Engineer: The target is the CRISPR-associated endoribonuclease Cas2: MSSKKWYLLSYDIRDPKRLRRAAKAILGRGERVQYSVFRCRLTKVQLEKLLWEMGKFLQEEDSLMVIGLCGSCVRRIEQIGEHVEWPEIEDTFDII

The starting binder is an antibody Fv: VH: QVQLVQSGAEVKKPGASVKVSCKASGYNFKLSFIHWVRQAPGQGLEYMGWIFPNNGQTNYAQKFQGRVTMTRDTSISTVYMEVRRLRSDDTAVYYCATTVGDNSVWGQGTLVTVSS VL: DIVMTQSPSSLSASVGDRVTITCRASQNIDNELHWYQHEPGKAPKLLIYAEPPRQGGVTSRFSGSGSGTDFTLTISTLQPEDFATYYCLQVFDDPETFGGGTKVDIK

A model of the two together, with the target as the first chain:
């Protein structure tokens, strides 16, 4: 396995201050794909660091979901409407 | 301040089991991996595995697969590491550790002595 | 498991010396490697944290370099408090694995 994996992060945070702080922390390491849904390309060490940073302010009533994605899982993601394209696996014989 | 406090030293006979506790404070217990590392007398550091306290997911080094079980109790911010079917070469100081920013915090270590 | 081969297993040096310690991984681990200092009777101490971009350790005397399979810890000016055993730890793939360690003795 590569050290980096795609992670899908989704939160349910009702406090506006904590919500903005969560978005800022995740955006430092990834990209927003919906209002409360983000994608990150991280190693385990980087995921550990992100979760530690978020743990400084998340409260018991807050929810954070973290999903590790395999390559085939990413290919099966369906997005409808305005969205950011997922990077494809680069072919080793690109014509240039 | 992040702190990990481990249970006290243990003396066990071969074939017995030992369960070491690691109580965390000063951070969000559920969102940080807890790693276990041991050092036998005169030997180097040996990585044992990790537990993610939020869901209890674990990963064990191959050497320990089948003999080690890591669990947690989120109500008291505590993880446990149990080694079964102890042998004399399991005599070691056992450490728990967690990541803090760009650094790590370690428990004080728990000496487990296995002797007849 | 990824095998980390650390060398030398021990060395002796004088205060003020430049010391280098190497780790070789059995496969490419990109730059996902920590360096620890360990004194008997104490918990290990993290010196070099693995994360791109790489930064030096706790003090300017310690630096880590390398990527792929070959890594080096350098102590630029050895001090009396650097008497310890040093370990690399790969954090690229589970399970994480330590090198065999390098004991640094002060002459």
């Amino acid at each position: 396995m590569s050290s980096k994996k795609w992670y899908l992060l989704s939160y349910d945070i009702r406090d506006p201050k904590r919500l903005r702080r969560a978005a800022k922390a995740i955006l430092g390491r990834g990209e927003r794909v919906q209002y409360s849904v983000f994608r990150c390309r991280l190693t385990k060490v980087q995921l550990e660091k992100l979760l530690w940073e978020m743990g400084k302010f998340l409260q018991e009533e807050d929810s954070l979901m973290v999903i590790g994605l395999c390559g085939s899982c990413v290919r099966r993601i369906e997005q409808i409407g305005e969205h950011v394209e997922w990077p494809e696996i680069e072919d080793t014989f690109d014509i240039i | 301040q992040v702190q990990l406090v481990q249970s006290g030293a243990e003396v066990k006979k071969p074939g017995a089991s030992v369960k070491v506790s690691c109580k965390a404070s000063g951070y969000n217990f559920k969102l940080s991996f807890i790693h276990w590392v041991r050092q036998a007398p005169g030997q180097g550091l040996e990585y044992m595995g990790w537990i993610f306290p939020n869901n209890g997911q674990t990963n064990y080094a191959q050497k320990f697969q089948g003999r080690v079980t890591m669990t947690r109790d989120t109500s008291i911010s505590t993880v446990y590491m149990e080694v079964r079917r102890l042998r004399s070469d399991d005599t070691a100081v056992y450490y728990c550790a967690t990541t803090v920013g760009d650094n790590s915090v370690w428990g004080q270590g728990t000496l487990v002595t296995v002797s007849s | 498991d990824i095998v980390m081969t650390q060398s030398p297993s021990s060395l002796s040096a004088s205060v003020g010396d430049r010391v280098t310690i190497t780790c070789r991984a059995s496969q490419n681990i990109d730059n996902e490697l920590h360096w620890y200092q360990h004194e008997p009777g104490k918990a290990p101490k993290l010196l070099i944290y693995a994360e791109p971009p790489r930064q030096g350790g706790v003090t300017s005397r310690f630096s880590g370099s390398g990527s792929g399979t070959d890594f080096t810890l350098t102590i630029s000016t050895l001090q009396p408090e650097d008497f310890a055993t040093y370990y690399c730890l790969q954090v690229f793939d589970d399970p994480e694995t330590f090198g065999g360690g390098t004991k640094v003795d002060i002459k």

Where does it sit?

Analyst: Mainly on the Cas2 helix running from Lys44 to Gly55. Nothing here is measured: the structures and all effects on binding come from computation. Numbering is sequential along each chain, and antibody residues carry VH or VL, so unprefixed residues belong to Cas2. VL covers the start of the helix, around Thr43 to Gln46, while VH meets Glu48, Leu51, Trp52 and Gly55. Each mutant is built on and compared with the incumbent, the best design so far.

Engineer: What does VL Glu51Gln do?

Analyst: It is predicted to be neutral, so the starting design stays. In CDR-L2, the glutamate rests against Gln46, whereas the glutamine only grazes Lys49. Elsewhere, VH Phe33 picks up Leu47. Neither the charge nor the Gln46 contact seems essential.

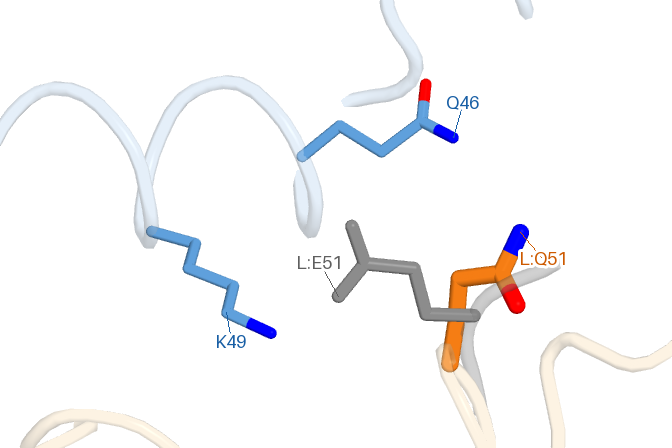
VL Glu51Gln near Gln46 and Lys49, with the old side chain gray, the new one orange and target residues blue. Throughout, dashed lines are the polar contacts of just the one model drawn; the text follows the consensus of the predictions, so the two can differ.

Engineer: And VL Glu32Leu?

Analyst: That mutation is predicted to boost binding, and the mutant becomes the incumbent. Both side chains lie against Thr43 from CDR-L1. Leucine probably suits the threonine's methyl group better, and it avoids the cost of stripping water from a carboxylate. The gain comes even though the salt bridge between VH Asp102 and Lys49 is lost.

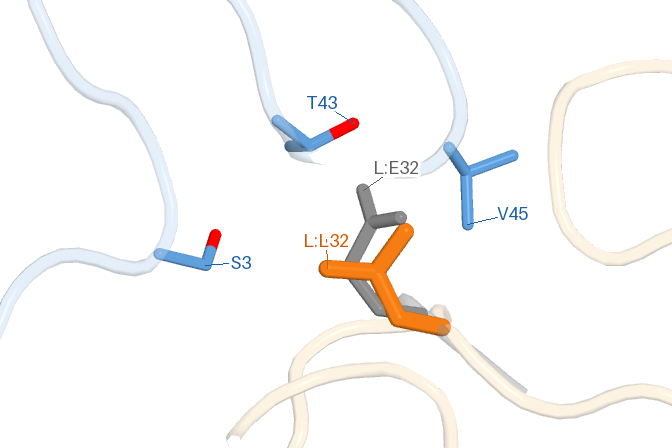
VL Glu32Leu with Ser3, Thr43 and Val45.

Engineer: How does VL Glu96Ile fare?

Analyst: The calculation disfavors it. This CDR-L3 glutamate forms a salt bridge with Lys44, although it also sits near the like-charged Glu48. Isoleucine finds no lasting contact, and the bridge from VL Asp94 to Lys44 goes too. VH Phe33 gains contact with Lys44 and VH Asp102 regains Lys49, but these apparently cannot make up for leaving Lys44 without its acidic partners.

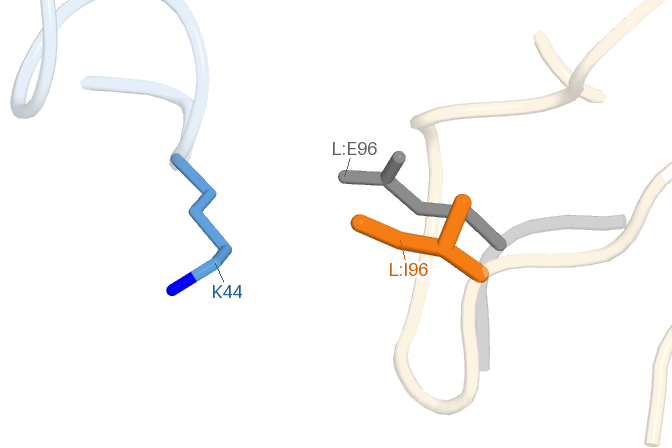
VL Glu96Ile beside Lys44.

Engineer: What about VH Asn54Gln?

Analyst: It is predicted to stabilize the complex, and it joins VL Leu32 in the incumbent. The CDR-H2 asparagine has no persistent contact, while glutamine, a methylene longer, just reaches the strand at Leu64, Met65 and Val66. VH Leu31 now packs against Leu64, VH Phe33 meets Lys44, and VL Glu96 no longer crowds Glu48. The benefit may come from this broader settling as much as from the glutamine's light touch.

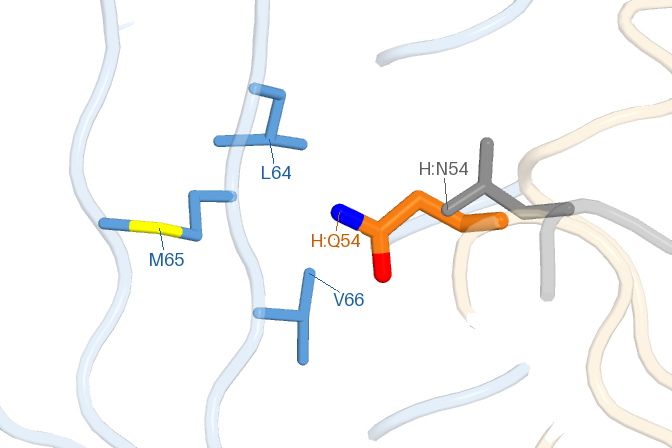
VH Asn54Gln alongside Leu64, Met65 and Val66.

Engineer: What happens with VL Glu51Pro?

Analyst: The mutant is predicted to bind more weakly and is set aside. In this incumbent, the glutamate brushes Thr43, Val45, Gln46 and Lys49, and proline loses that contact. Since glutamine was tolerated earlier, the missing charge is an unlikely explanation. Proline's short, rigid ring may reduce the loop's reach or constrain its backbone.

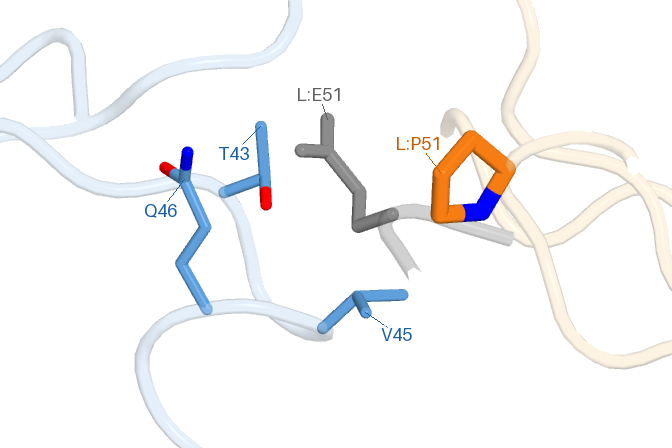
VL Glu51Pro with Thr43, Val45 and Gln46.

Engineer: Does VH Thr99Arg change anything?

Analyst: The predicted effect is neutral, and threonine stays. It hydrogen-bonds to Glu48 from CDR-H3. Arginine turns that into a salt bridge but also brings a positive charge close to Lys44. With opposite charges so near each other on the helix, attraction and repulsion plausibly cancel.

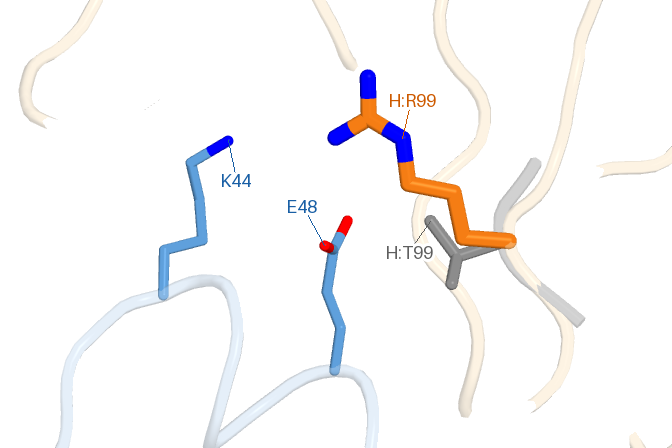
VH Thr99Arg with Lys44 and Glu48.

Engineer: And VL Asp93Ser?

Analyst: Predicted binding is about the same, so it is not kept. The CDR-L3 aspartate only skims Met1, and serine has no regular partner. A glancing contact with a probably mobile terminus seems to be worth little.

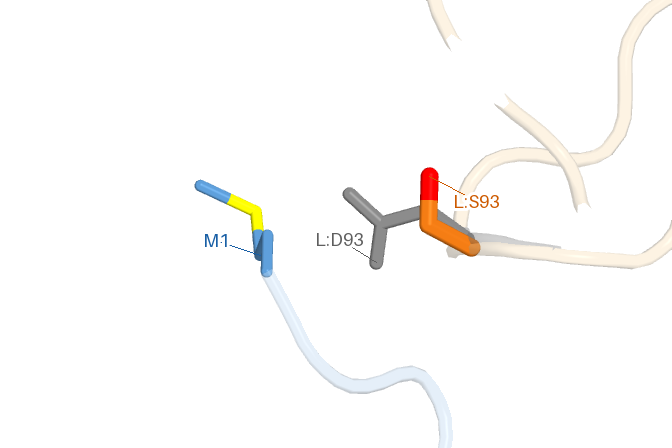
VL Asp93Ser near Met1.

Engineer: What comes of VH Asn28Tyr?

Analyst: The calculation is indifferent to it, and the incumbent stands. Asparagine in CDR-H1 lies against Gly55. Tyrosine keeps that contact, extends to Leu58 and hydrogen-bonds to the backbone of Gln59. The added contacts do not explain the flat result, though a hydrogen bond at an exposed edge may merely replace one to water.

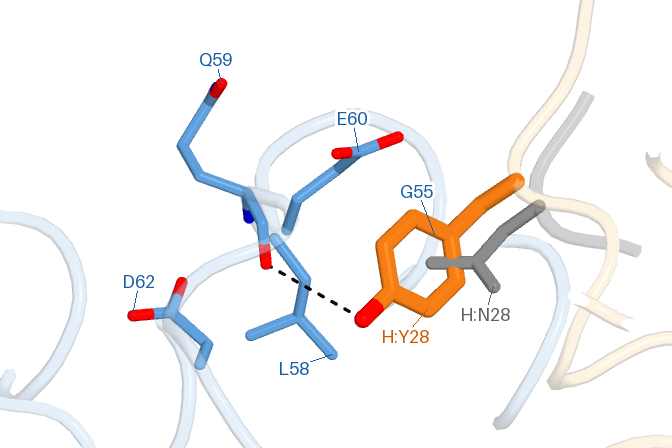
VH Asn28Tyr with Gly55, Leu58, Gln59, Glu60 and Asp62.

Engineer: How about VH Leu31Val?

Analyst: This is predicted to be deleterious, so leucine remains. It reaches from CDR-H1 to Leu64, whereas the shorter valine only brushes Leu51 and Gly55. VH Phe33 also loses Lys44. New hydrogen bonds appear, from VH Asn28 to the backbone of Gly55 and Leu58 and from VL Asp30 to Ser3, but they seem a poor exchange for the hydrophobic packing.

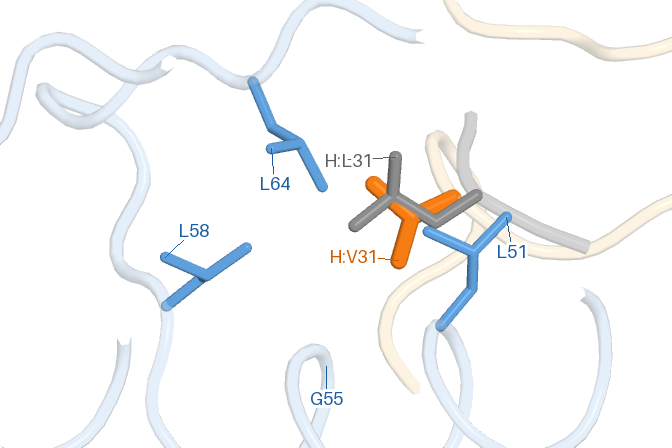
VH Leu31Val among Leu51, Gly55, Leu58 and Leu64.

Engineer: What does VL Asp94Leu give?

Analyst: It is predicted to diminish binding sharply and is dropped. The CDR-L3 aspartate forms a salt bridge with Lys44, which leucine cannot do. The mutant has no reliably placed complex, so its contacts cannot be read. Together with the VL Glu96Ile result, this suggests that Lys44 needs its acidic partners.

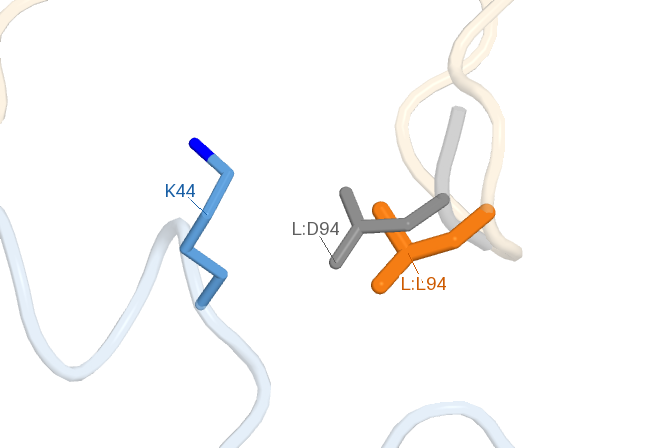
VL Asp94Leu and Lys44.

Engineer: And VL Gln27Lys?

Analyst: That is predicted to be neutral, and glutamine stays. It makes only a faint contact with Met1 from CDR-L1, and lysine holds on to nothing. The added charge appears too peripheral to matter.

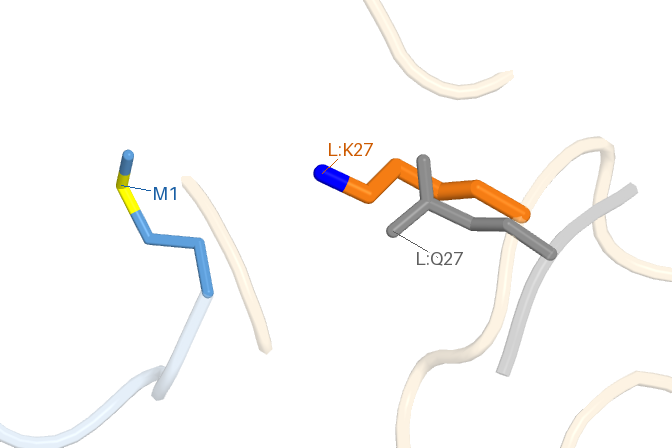
VL Gln27Lys near Met1.

Engineer: What about its neighbor, VL Asn28Ser?

Analyst: The calculation finds no real difference, leaving the incumbent in place. Neither residue consistently touches Cas2, so exchanging small polar side chains here probably leaves the interface undisturbed.

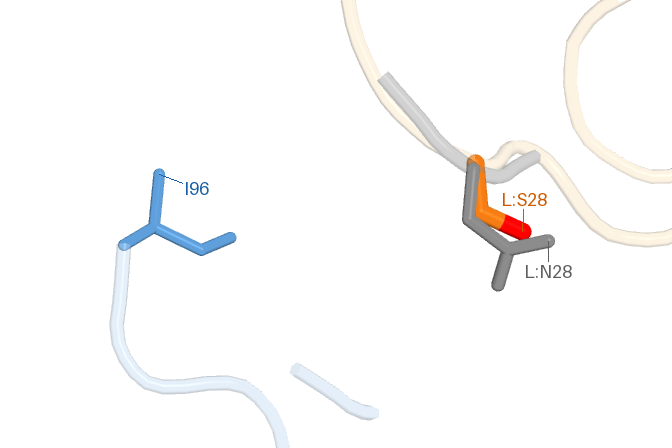
VL Asn28Ser with the target's Ile96.

Engineer: How does VL Glu51Asp compare?

Analyst: It is predicted to bind about as well and is not adopted. Aspartate keeps the same light contacts with Thr43, Val45, Gln46 and Lys49. Glutamate, glutamine and aspartate all serve here, which fits the idea that proline's trouble lies in its ring.

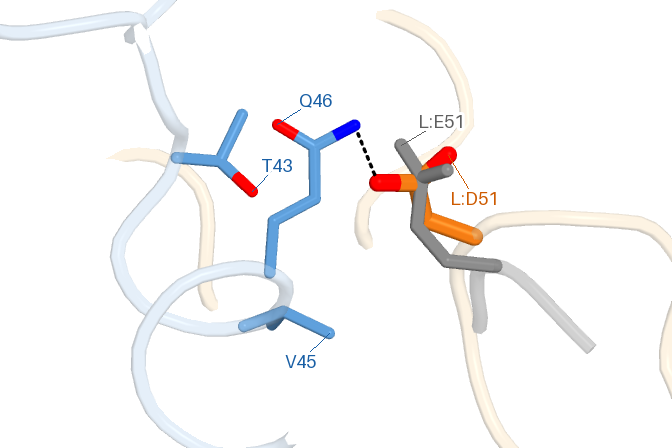
VL Glu51Asp with Thr43, Val45 and Gln46.

Engineer: What is the outcome for VL Pro53Asn?

Analyst: It is predicted to destabilize the complex, so proline is retained. Neither side chain has a steady contact with Cas2, yet the framework residue VL Tyr49 loses its packing against Val45. The effect is presumably indirect, with this proline holding CDR-L2 in a shape that positions the tyrosine.

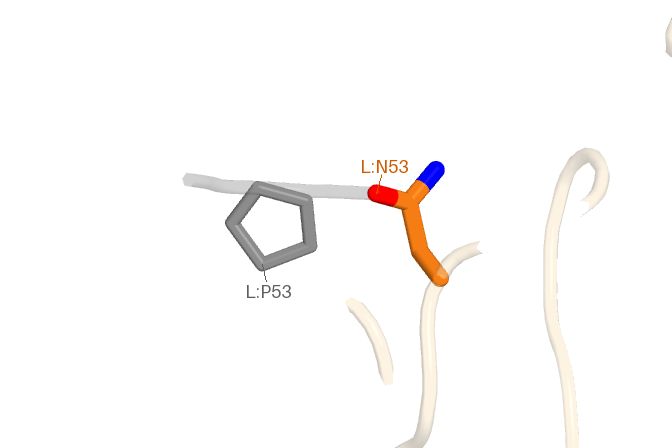
VL Pro53Asn, with the old binder superimposed on the new pose and no target residue near enough to be drawn.

Engineer: And VH Gly101Leu?

Analyst: Binding is predicted to weaken, and glycine stays. It sits in CDR-H3, just touching Trp52. Leucine makes no stable contact with the tryptophan or anything else on Cas2, although VL Glu51 comes to rest on Gln46. The short loop may need a backbone shape that glycine adopts more easily, or it may lack room for a side chain.

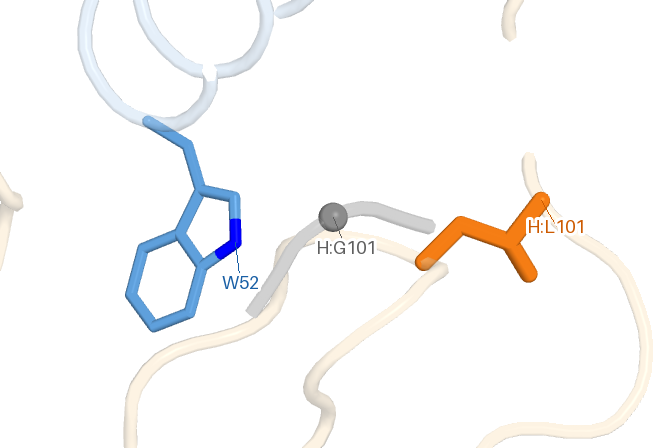
VH Gly101Leu near Trp52.

Engineer: What does VL Asp93Glu do?

Analyst: Its predicted effect is negligible, so aspartate remains. Glutamate keeps the charge but loses the faint contact with Met1. As with serine, this position seems to matter little, unlike VL Asp94 next door.

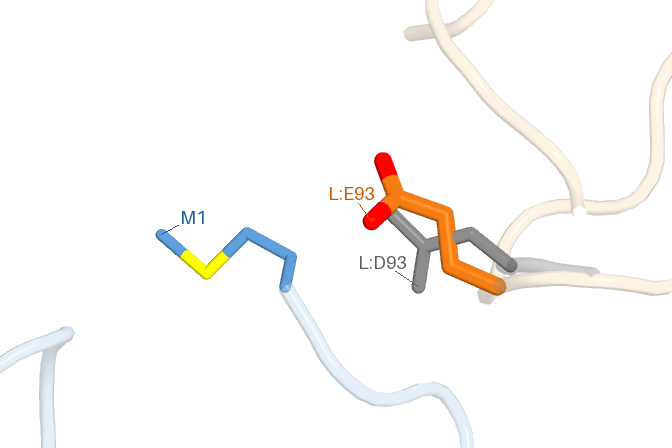
VL Asp93Glu near Met1.

Engineer: How does VL Val91Ile turn out?

Analyst: It is strongly disfavored by the calculation and is not kept. Both residues pack against Val45 from CDR-L3, so the contacts alone do not account for the size of the drop. One possibility is a fit so snug that an extra carbon displaces the helix or the surrounding loops.

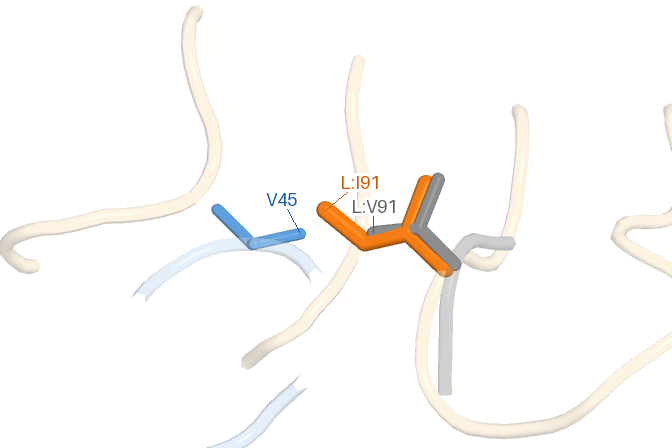
VL Val91Ile against Val45.

Engineer: Which design is best overall?

Analyst: The one carrying VL Glu32Leu + VH Asn54Gln, which is predicted to bind much more tightly than the start, though confidence in its modelled interface is only moderate. Its sequence is: VH: QVQLVQSGAEVKKPGASVKVSCKASGYNFKLSFIHWVRQAPGQGLEYMGWIFPQNGQTNYAQKFQGRVTMTRDTSISTVYMEVRRLRSDDTAVYYCATTVGDNSVWGQGTLVTVSS VL: DIVMTQSPSSLSASVGDRVTITCRASQNIDNLLHWYQHEPGKAPKLLIYAEPPRQGGVTSRFSGSGSGTDFTLTISTLQPEDFATYYCLQVFDDPETFGGGTKVDIK

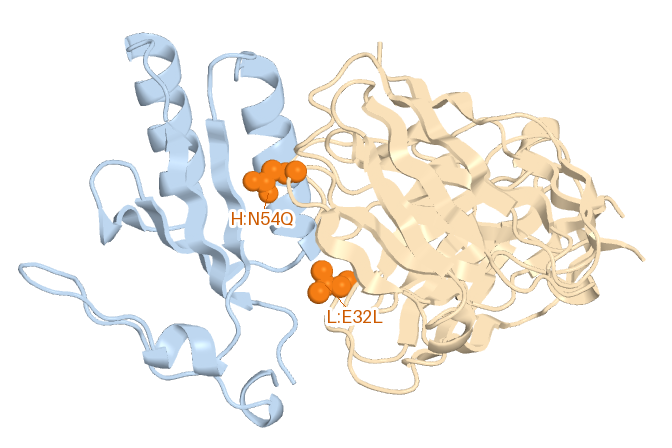
The whole final complex, with Cas2 pale blue, the antibody pale orange and the side chains that differ from the start as orange spheres.

Engineer: So what does this target want from a binder?

Analyst: The predictions favor acidic partners for Lys44 at VL 94 and VL 96, leucine at VL 32 against Thr43, and valine at VL 91 against Val45, with VL Tyr49 alongside. Toward the strand, they favor side chains with enough reach: leucine at VH 31 for Leu64 and glutamine at VH 54.

In the final model, VH His35 and VH Thr99 hydrogen-bond to Glu48, VH Phe33 and VH Phe52 cover the helix around Leu47 and Leu51, and VH Val2, VH Tyr27 and VH Val100 pack against Trp52. Of these, only VH Thr99 is varied, so the others' importance is inferred from the structure.

The predictions argue against hydrophobic replacements for the acids around Lys44, extra bulk at VL 91, a shorter side chain at VH 31 and proline at VL 51. They also favor keeping VL Pro53 and VH Gly101, which probably shape their loops. Arginine at VH 99 brings no predicted gain, nor do the changes tried at the edges, at VH 28, VL 27, VL 28 and VL 93.